Designing a minibinder against a pyridoxamine 5'-phosphate oxidase N-terminal domain-containing protein

The target is a pyridoxamine 5'-phosphate oxidase N-terminal domain-containing protein from Actinomycetota.

Target sequence: MTEPLPANVRAFVEAQPVGILATTRPDGSIRQSLVYHVLDGDRIEISTLGSRAKARDVARIGRASYCVPAHERPFASVTLEGPARIVTEGAGAITTALFGKIFGTPPDPPLTDEAVAAMDRVILELTVARAYGASYLPED

Starting binder sequence: QIVESFEDLIEFIKEFSTNSEAQVKAFEAFESYLDKVEEKGEPSVELYEKFHKKANEIVKKHEENQ

Backbone model:
Amino acid sequence: MTEPLPANVRAFVEAQPVGILATTRPDGSIRQSLVYHVLDGDRIEISTLGSRAKARDVARIGRASYCVPAHERPFASVTLEGPARIVTEGAGAITTALFGKIFGTPPDPPLTDEAVAAMDRVILELTVARAYGASYLPED
Amino acid sequence: QIVESFEDLIEFIKEFSTNSEAQVKAFEAFESYLDKVEEKGEPSVELYEKFHKKANEIVKKHEENQ
Repeated sequence: MTEPLPANVRAFVEAQPVGILATTRPDGSIRQSLVYHVLDGDRIEISTLGSRAKARDVARIGRASYCVPAHERPFASVTLEGPARIVTEGAGAITTALFGKIFGTPPDPPLTDEAVAAMDRVILELTVARAYGASYLPED
Repeated sequence: QIVESFEDLIEFIKEFSTNSEAQVKAFEAFESYLDKVEEKGEPSVELYEKFHKKANEIVKKHEENQ
């Protein structure tokens, strides 16, 4: 039930820059958002503003689904699902790491929790409980 | 140099900055654009122009600081 992600799934997810986050609107319909992510352990970390609809959906429902497509050939995708929450502690370090991934160089000095909180920046954190689509990924 | 996409802005910033202010401004400009697209279901010319104006302001400020 709480098994770690297989190495090939982890490597694939870490290598892709973006994914499509699915959250649940107040009326029960699905919201999809294009986001950048980092993977830390079995957690997908997404930096967003606390006022954004995707963040409010997660705060209300506590779950999300995240599809990571390949950005180049060979084409594949992995879908990751599980509990999700909004986190403020550690948001500075996580946003610093995300910007390092996006921009190739993390900000220096690193962003602090205080700095990102002043911007209303929070972390949308998905703990992966289920992964599927992995059978299409290259094996070692 | 005219910025035509978020990826163009990323590539420009990669060349000169560990500066968190520039990175934050670029990321937030893109997020704001995407939020408006998601809310309306399709981009509008006005929202697209605002994104590109902001992105080009970031590039121009860098050039002035050279």

However plausible they seem, all structures and binding effects here are computed predictions, not measurements.

1. What does Phe30→Lys do in the binder's second helix, where the phenylalanine grazes the target's Tyr36?

Prediction: Affinity is expected to decrease, and the starting design remains the running best. The candidate cannot be placed reliably on the target. Phe30 may support the helical bundle or shield a nonpolar patch, roles that suit a charged lysine poorly.

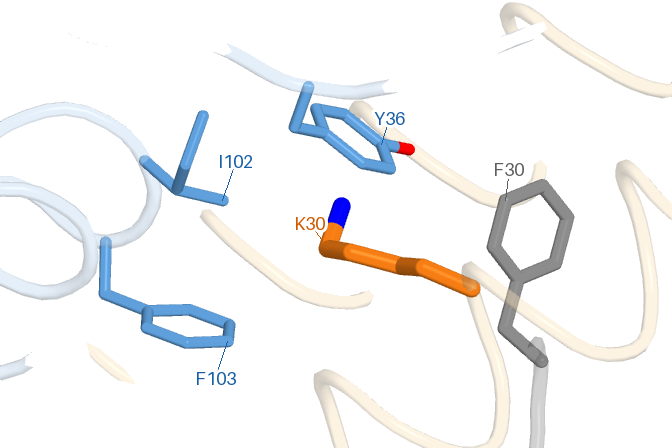
Phe30→Lys beside target Tyr36, Ile102 and Phe103, with the old side chain gray, the new one orange and target residues blue. Dashes in these pictures mark polar contacts in a single prediction; the text follows the consensus of the predictions, so the two can differ.

2. Asn56, in the binder's third helix, has no lasting contact with the target. What follows from Asn56→Gln?

Prediction: Predicted affinity increases, making this the running best. Gln56 hydrogen-bonds to the backbone of target Lys101 and lies against Ile102, Phe103 and Gly104. One extra methylene probably brings the amide within reach of the end of this target helix.

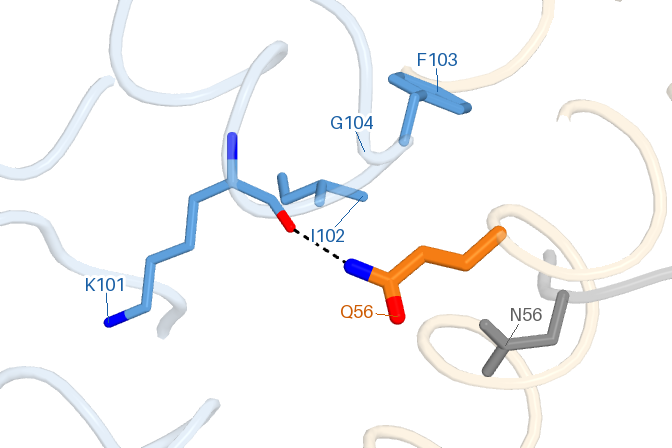
An overlay of Asn56→Gln near target Lys101, Ile102, Phe103 and Gly104.

3. How do Gln23→Met and Val45→Ile fare together? Binder Gln23 touches target Phe103 and Pro107 and hydrogen-bonds to the Thr105 backbone, while binder Val45 meets target Leu34.

Prediction: Predicted binding is improved, and both substitutions carry forward. Met23 gives up the hydrogen bond but rests against target Phe103, Thr105, Pro106 and Pro107, and Ile45 keeps the Leu34 contact. Added nonpolar surface may suit both sites, though neither substitution is tested alone.

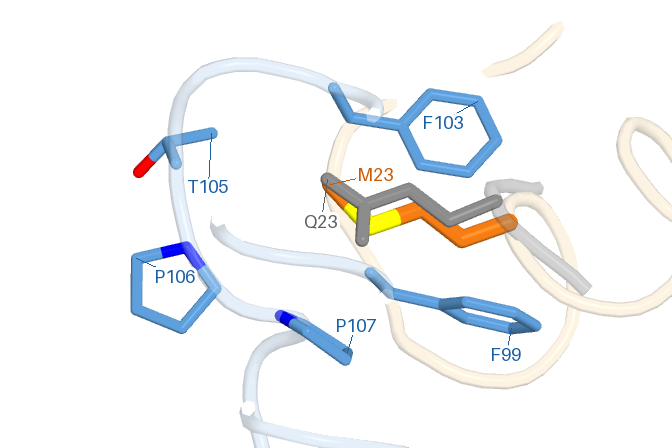
Gln23→Met among target Phe99, Phe103, Thr105, Pro106 and Pro107.

4. What comes of Thr18→Pro with His52→Arg? Binder Thr18 brushes target Thr105, Pro107 and Asp108. Binder His52 contacts target Pro17, Tyr36 and Ile102, with a hydrogen bond to the tyrosine.

Prediction: The pair increases predicted affinity and joins the running best. Pro18 has no persistent target contact, and Arg52 keeps Pro17 and Ile102 but loses Tyr36. These contacts do not explain the gain, although proline might stiffen the binder's loop.

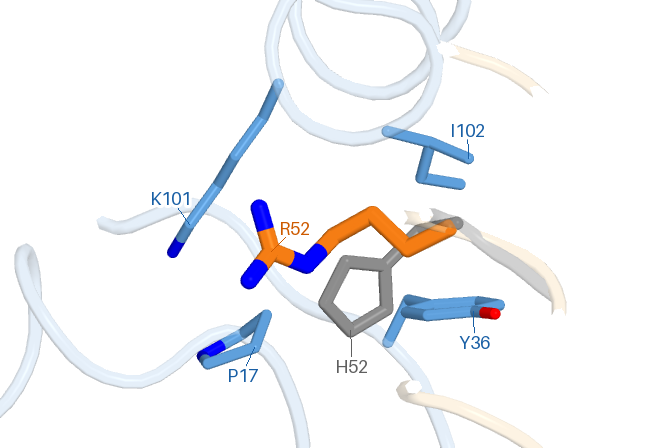
His52→Arg with target Pro17, Tyr36, Lys101 and Ile102.

5. Binder Phe51 rests against target Ile102. What is the effect of Phe51→Leu?

Prediction: Predicted binding is greatly reduced, so Phe51 stays. Leu51 loses Ile102 and only skims target Tyr36, and new contacts elsewhere do not compensate. Leucine is also hydrophobic, which suggests that the ring's size and shape matter.

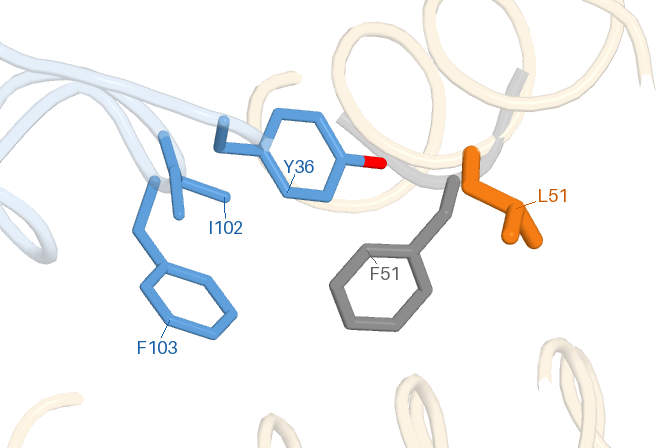
Phe51→Leu near target Tyr36, Ile102 and Phe103.

6. What happens with Ser44→Lys, in a binder loop where the serine lightly touches target Leu34?

Prediction: Predicted binding is essentially unchanged, and the running best keeps serine. Lys44 makes fuller contact with target Leu34, presumably through its hydrocarbon stem. The position may be exposed enough to accept a charge without benefiting from it.

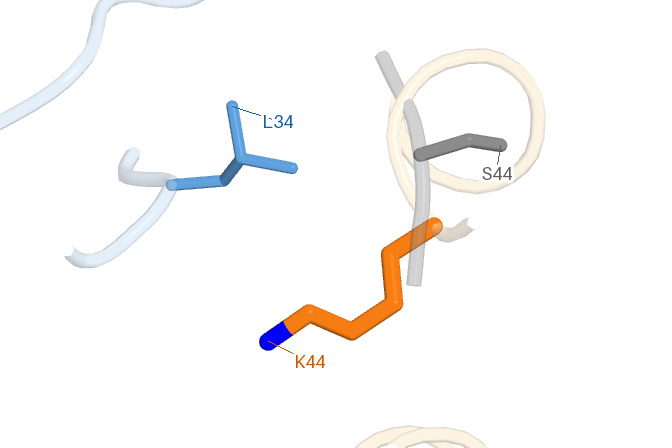
Ser44→Lys beside target Leu34.

7. How does the binder respond when Phe51→Trp replaces the ring that meets target Ile102?

Prediction: Predicted affinity decreases sharply, and the substitution is dropped. Trp51 holds no consistent target contact, and binder Glu49 loses target His71. With both smaller leucine and larger tryptophan faring badly, the site seems to need a close fit to phenylalanine.

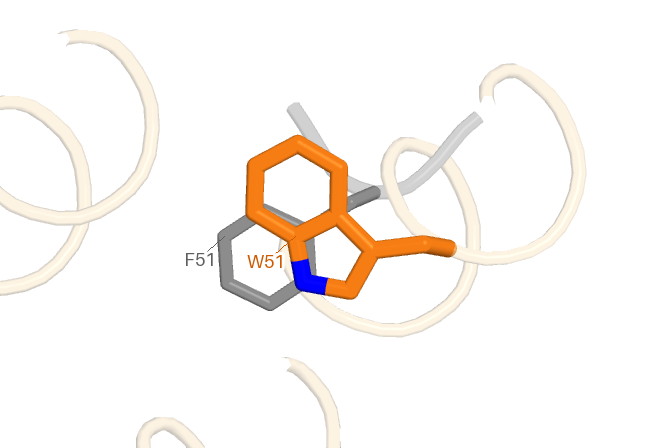
An overlay of Phe51→Trp, with no target residue near enough to draw.

8. Ala26, in the binder's second helix, sits against target Phe103. What does Ala26→Asp bring?

Prediction: A large decrease in predicted affinity leaves the running best as it is. No dependable bound arrangement emerges. Pressing a carboxylate against an aromatic ring would probably strip it of water without supplying a polar partner.

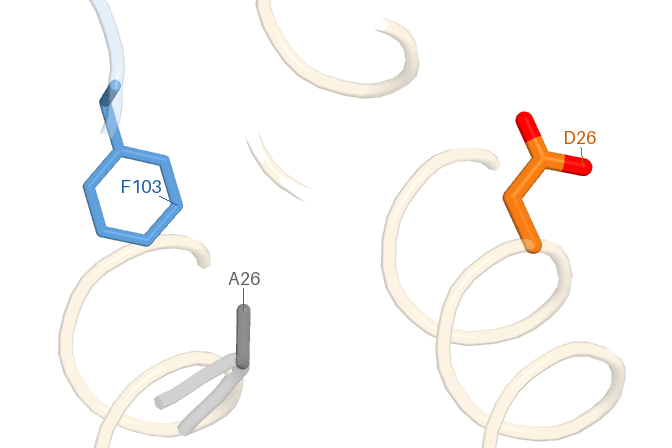
An overlay of Ala26→Asp beside target Phe103.

9. What is the combined effect of Phe27→Leu, Glu28→Asn, Pro43→Asp and Ala55→Gly? Binder Phe27 contacts target Tyr36, Phe99, Ile102 and Arg121. Binder Glu28 grazes target Met119 and Arg121, Pro43 grazes target Leu34, and Ala55 meets target Phe103.

Prediction: Predicted binding is reduced, and none is kept. Leu27 loses Tyr36 and Ile102, Gly55 scarcely reaches Phe103, and Asp43 has no regular partner. Asn28 touches target Leu49 and hydrogen-bonds to Arg121 and the Met119 backbone. Lost hydrophobic packing may outweigh those bonds, but no single substitution can be blamed.

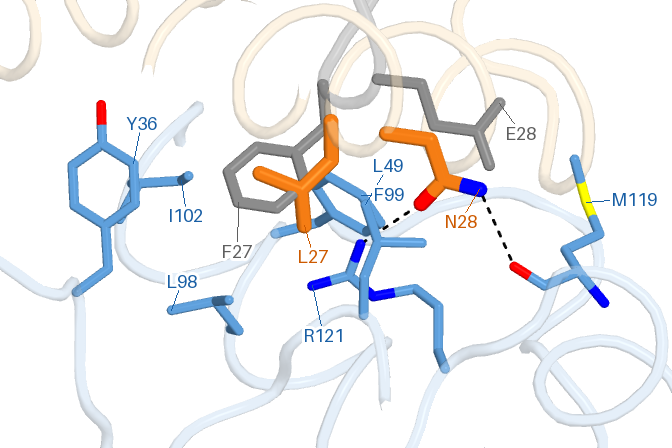
Phe27→Leu and Glu28→Asn near target Tyr36, Leu49, Phe99, Ile102, Met119 and Arg121.

10. How does the binder's third helix take Glu49→Asn, Phe51→Trp, Arg52→Leu and Gln56→Ser? On the target, Glu49 touches His71, Phe51 touches Ile102, and Arg52 touches Pro17 and Ile102. Gln56 hydrogen-bonds to the Lys101 and Ile102 backbone and meets Phe103 and Gly104.

Prediction: Predicted affinity decreases steeply, and all four are discarded. The candidate has no trustworthy placement on the target. Phe51→Trp is costly alone and could account for this, while serine is probably too short to make Gln56's hydrogen bonds.

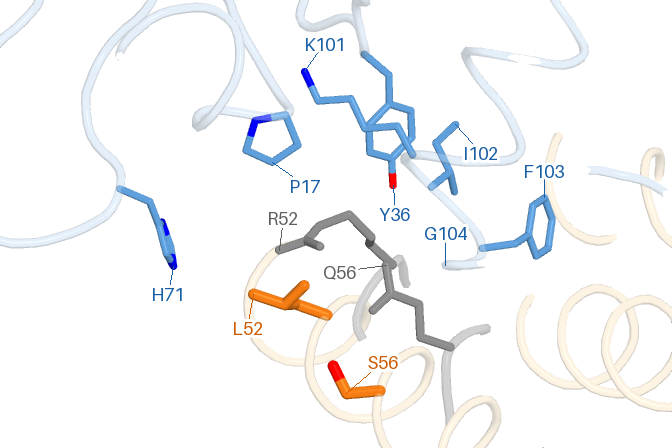
An overlay of Gln56→Ser and Arg52→Leu near target Pro17, Tyr36, His71 and Lys101 through Gly104.

11. Binder Glu49 lies against target His71. What does Glu49→Leu do?

Prediction: Predicted binding is improved, and Leu49 enters the running best. It keeps His71 and also reaches target Pro17. Nearby, binder Ile45 gains target Val18, and binder Arg52 hydrogen-bonds to the target's Lys101 backbone. This largely nonpolar patch probably suits leucine better than a carboxylate.

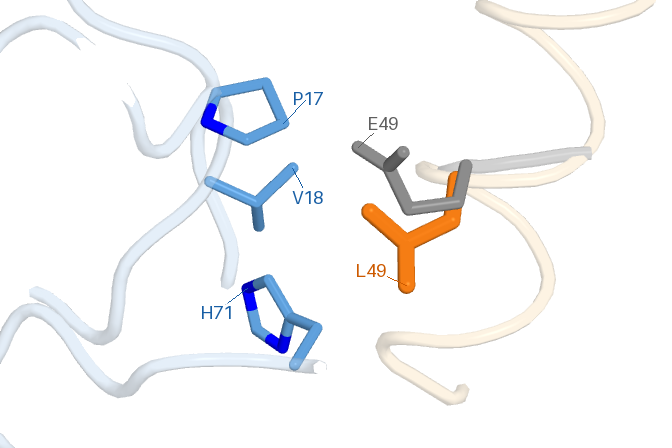
Glu49→Leu with target Pro17, Val18 and His71.

12. What results from Ser20→Pro, Ala29→Leu, Ser44→Thr and Tyr48→Gly? Binder Ser20 hydrogen-bonds to the backbone of target Asp108 and Pro109, Ala29 has no regular partner, and Ser44 brushes target Leu34. Binder Tyr48 contacts target Val18, Leu34, Val35 and Tyr36, with hydrogen bonds to Leu34 and Tyr36.

Prediction: Predicted affinity increases, and all four carry forward. Pro20 trades hydrogen bonds for packing against target Pro107, Asp108 and Pro109. Thr44 meets target Leu34, Leu29 stays out of contact, and Gly48 retains only its backbone hydrogen bond to Tyr36. Elsewhere, binder Glu28 forms a salt bridge with target Arg121, and binder Leu34 meets target Leu34. Proline may steady the start of the second helix, and removing tyrosine may allow closer seating, but their contributions cannot be separated.

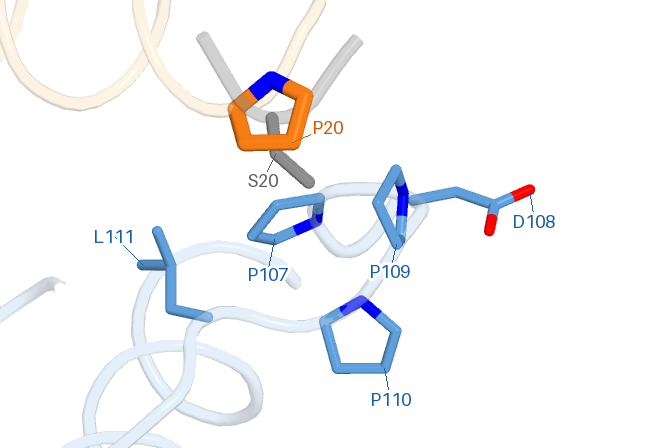
Ser20→Pro along target Pro107, Asp108, Pro109, Pro110 and Leu111.

13. What about Gln1→Ser with Glu63→Arg, near the binder's ends? Gln1 has no lasting target contact, and Glu63 just reaches target Thr105.

Prediction: Predicted binding is strongly reduced, and the running best stands. Neither new residue engages the target, yet the binder shifts. Its first helix gains contacts with target Tyr36 and Phe103, while its Met23, Ala26 and Phe27 lose Pro106, Phe103 and Ile102, respectively. The contacts do not reveal what causes the shift.

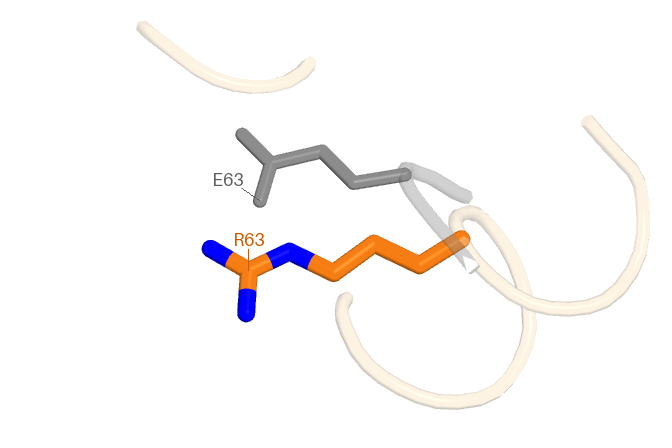
An overlay of Glu63→Arg, with no target residue near enough to draw.

14. How do Ile13→Leu, Lys14→Glu, Gly48→Ala and Arg52→Leu act together? Binder Ile13 and Lys14 have no persistent target contacts, and the Gly48 backbone hydrogen-bonds to target Tyr36. Binder Arg52 touches target Pro17 and Ile102 and hydrogen-bonds to the Lys101 backbone.

Prediction: The set greatly decreases predicted affinity and is not adopted. Leu13 and Glu14 remain out of contact, and Ala48 keeps the hydrogen bond while adding packing against Tyr36. Leu52 touches Pro17 and Tyr36 but loses Ile102 and Lys101. Losing arginine's reach and hydrogen bond is a plausible cause, though it is not isolated.

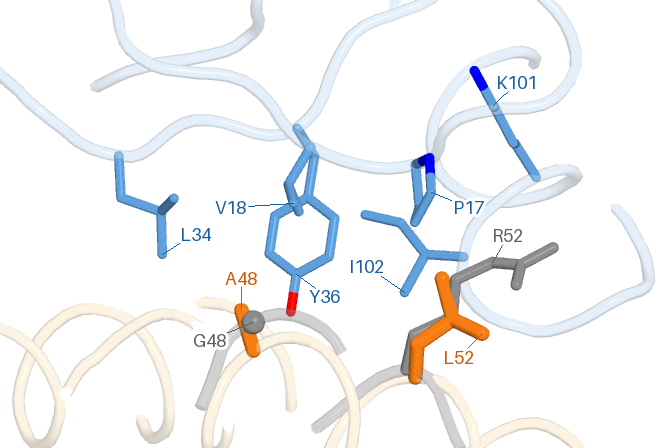
Arg52→Leu and Gly48→Ala near target Pro17, Val18, Leu34, Tyr36, Lys101 and Ile102.

15. Binder Pro20 nestles against target Pro107, Asp108 and Pro109. What follows from Pro20→Tyr?

Prediction: Predicted binding is much reduced, so proline stays. The modelled complex has no reliable arrangement. Serine and proline both fit here, suggesting that tyrosine is too bulky beside this target loop.

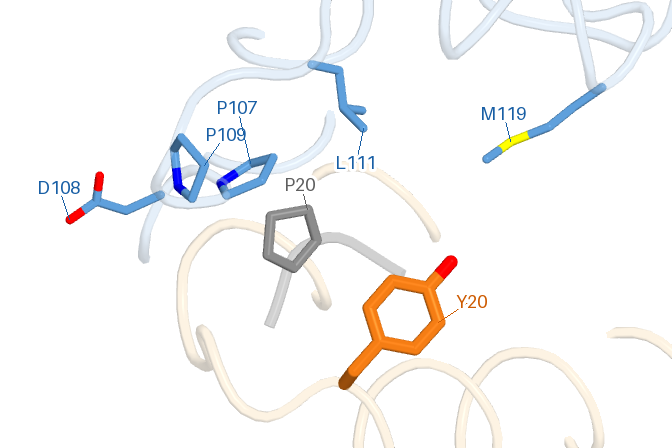
An overlay of Pro20→Tyr near target Pro107, Asp108, Pro109, Leu111 and Met119.

16. What do Phe12→Ala and Ala26→Ser do, given that binder Phe12 has no regular target contact and Ala26 meets target Phe103?

Prediction: They leave predicted binding about unchanged, and the running best is retained. Ala12 stays clear of the target, and Ser26 preserves the Phe103 contact. Taken with the aspartate result, this suggests that position 26 accepts a small, uncharged side chain even if it is polar.

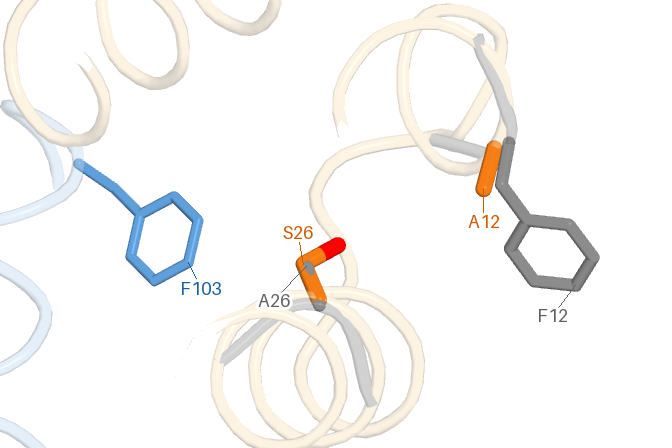
Ala26→Ser and Phe12→Ala, shown with target Phe103.

The best design overall is candidate 12, with a confidently modelled interface and predicted binding far better than at the start. It carries Thr18→Pro, Ser20→Pro, Gln23→Met, Ala29→Leu, Ser44→Thr, Val45→Ile, Tyr48→Gly, Glu49→Leu, His52→Arg and Asn56→Gln.

Final binder sequence: QIVESFEDLIEFIKEFSPNPEAMVKAFELFESYLDKVEEKGEPTIELGLKFRKKAQEIVKKHEENQ

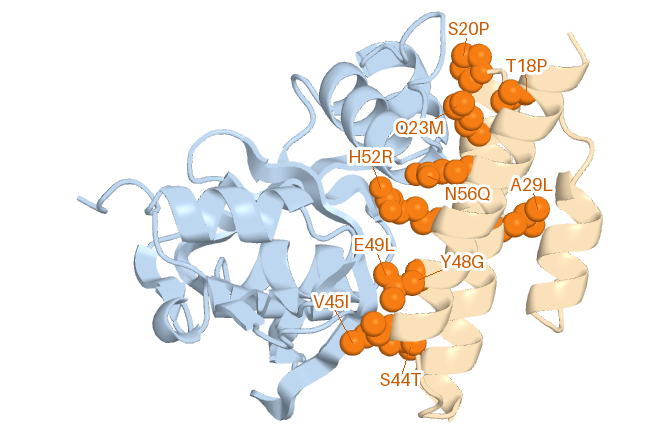
The final complex, with the target pale blue, the binder pale orange and side chains that differ from the start as orange spheres.

What does this target want from a binder? The predictions favor close hydrophobic packing around target Tyr36, Phe99, Ile102 and Phe103, supplied by binder Met23, Val24, Phe27, Phe30, Phe51, Ala55 and Val59, with a small, uncharged residue at 26. They also favor compact Pro20 against the target's Pro107 to Pro109 loop, Ile45 against target Ile20 and Leu34, and nonpolar Leu49 at target His71. Glycine suffices at binder position 48, whose backbone bonds to target Tyr36.

Among polar contacts, the predictions favor side chains long enough to reach the target backbone near Lys101, as binder Gln56 and Arg52 do. The best design also pairs binder Glu28 and Glu31 with target Arg121, and binder Asp35 with target Arg52, though these salt bridges are not tested alone.

The predictions disfavor aspartate at binder position 26, lysine at 30, tyrosine at 20, and either leucine or tryptophan at 51. Leucine at 27 or 52 and arginine at 63 also call for caution, although each appears only alongside other substitutions.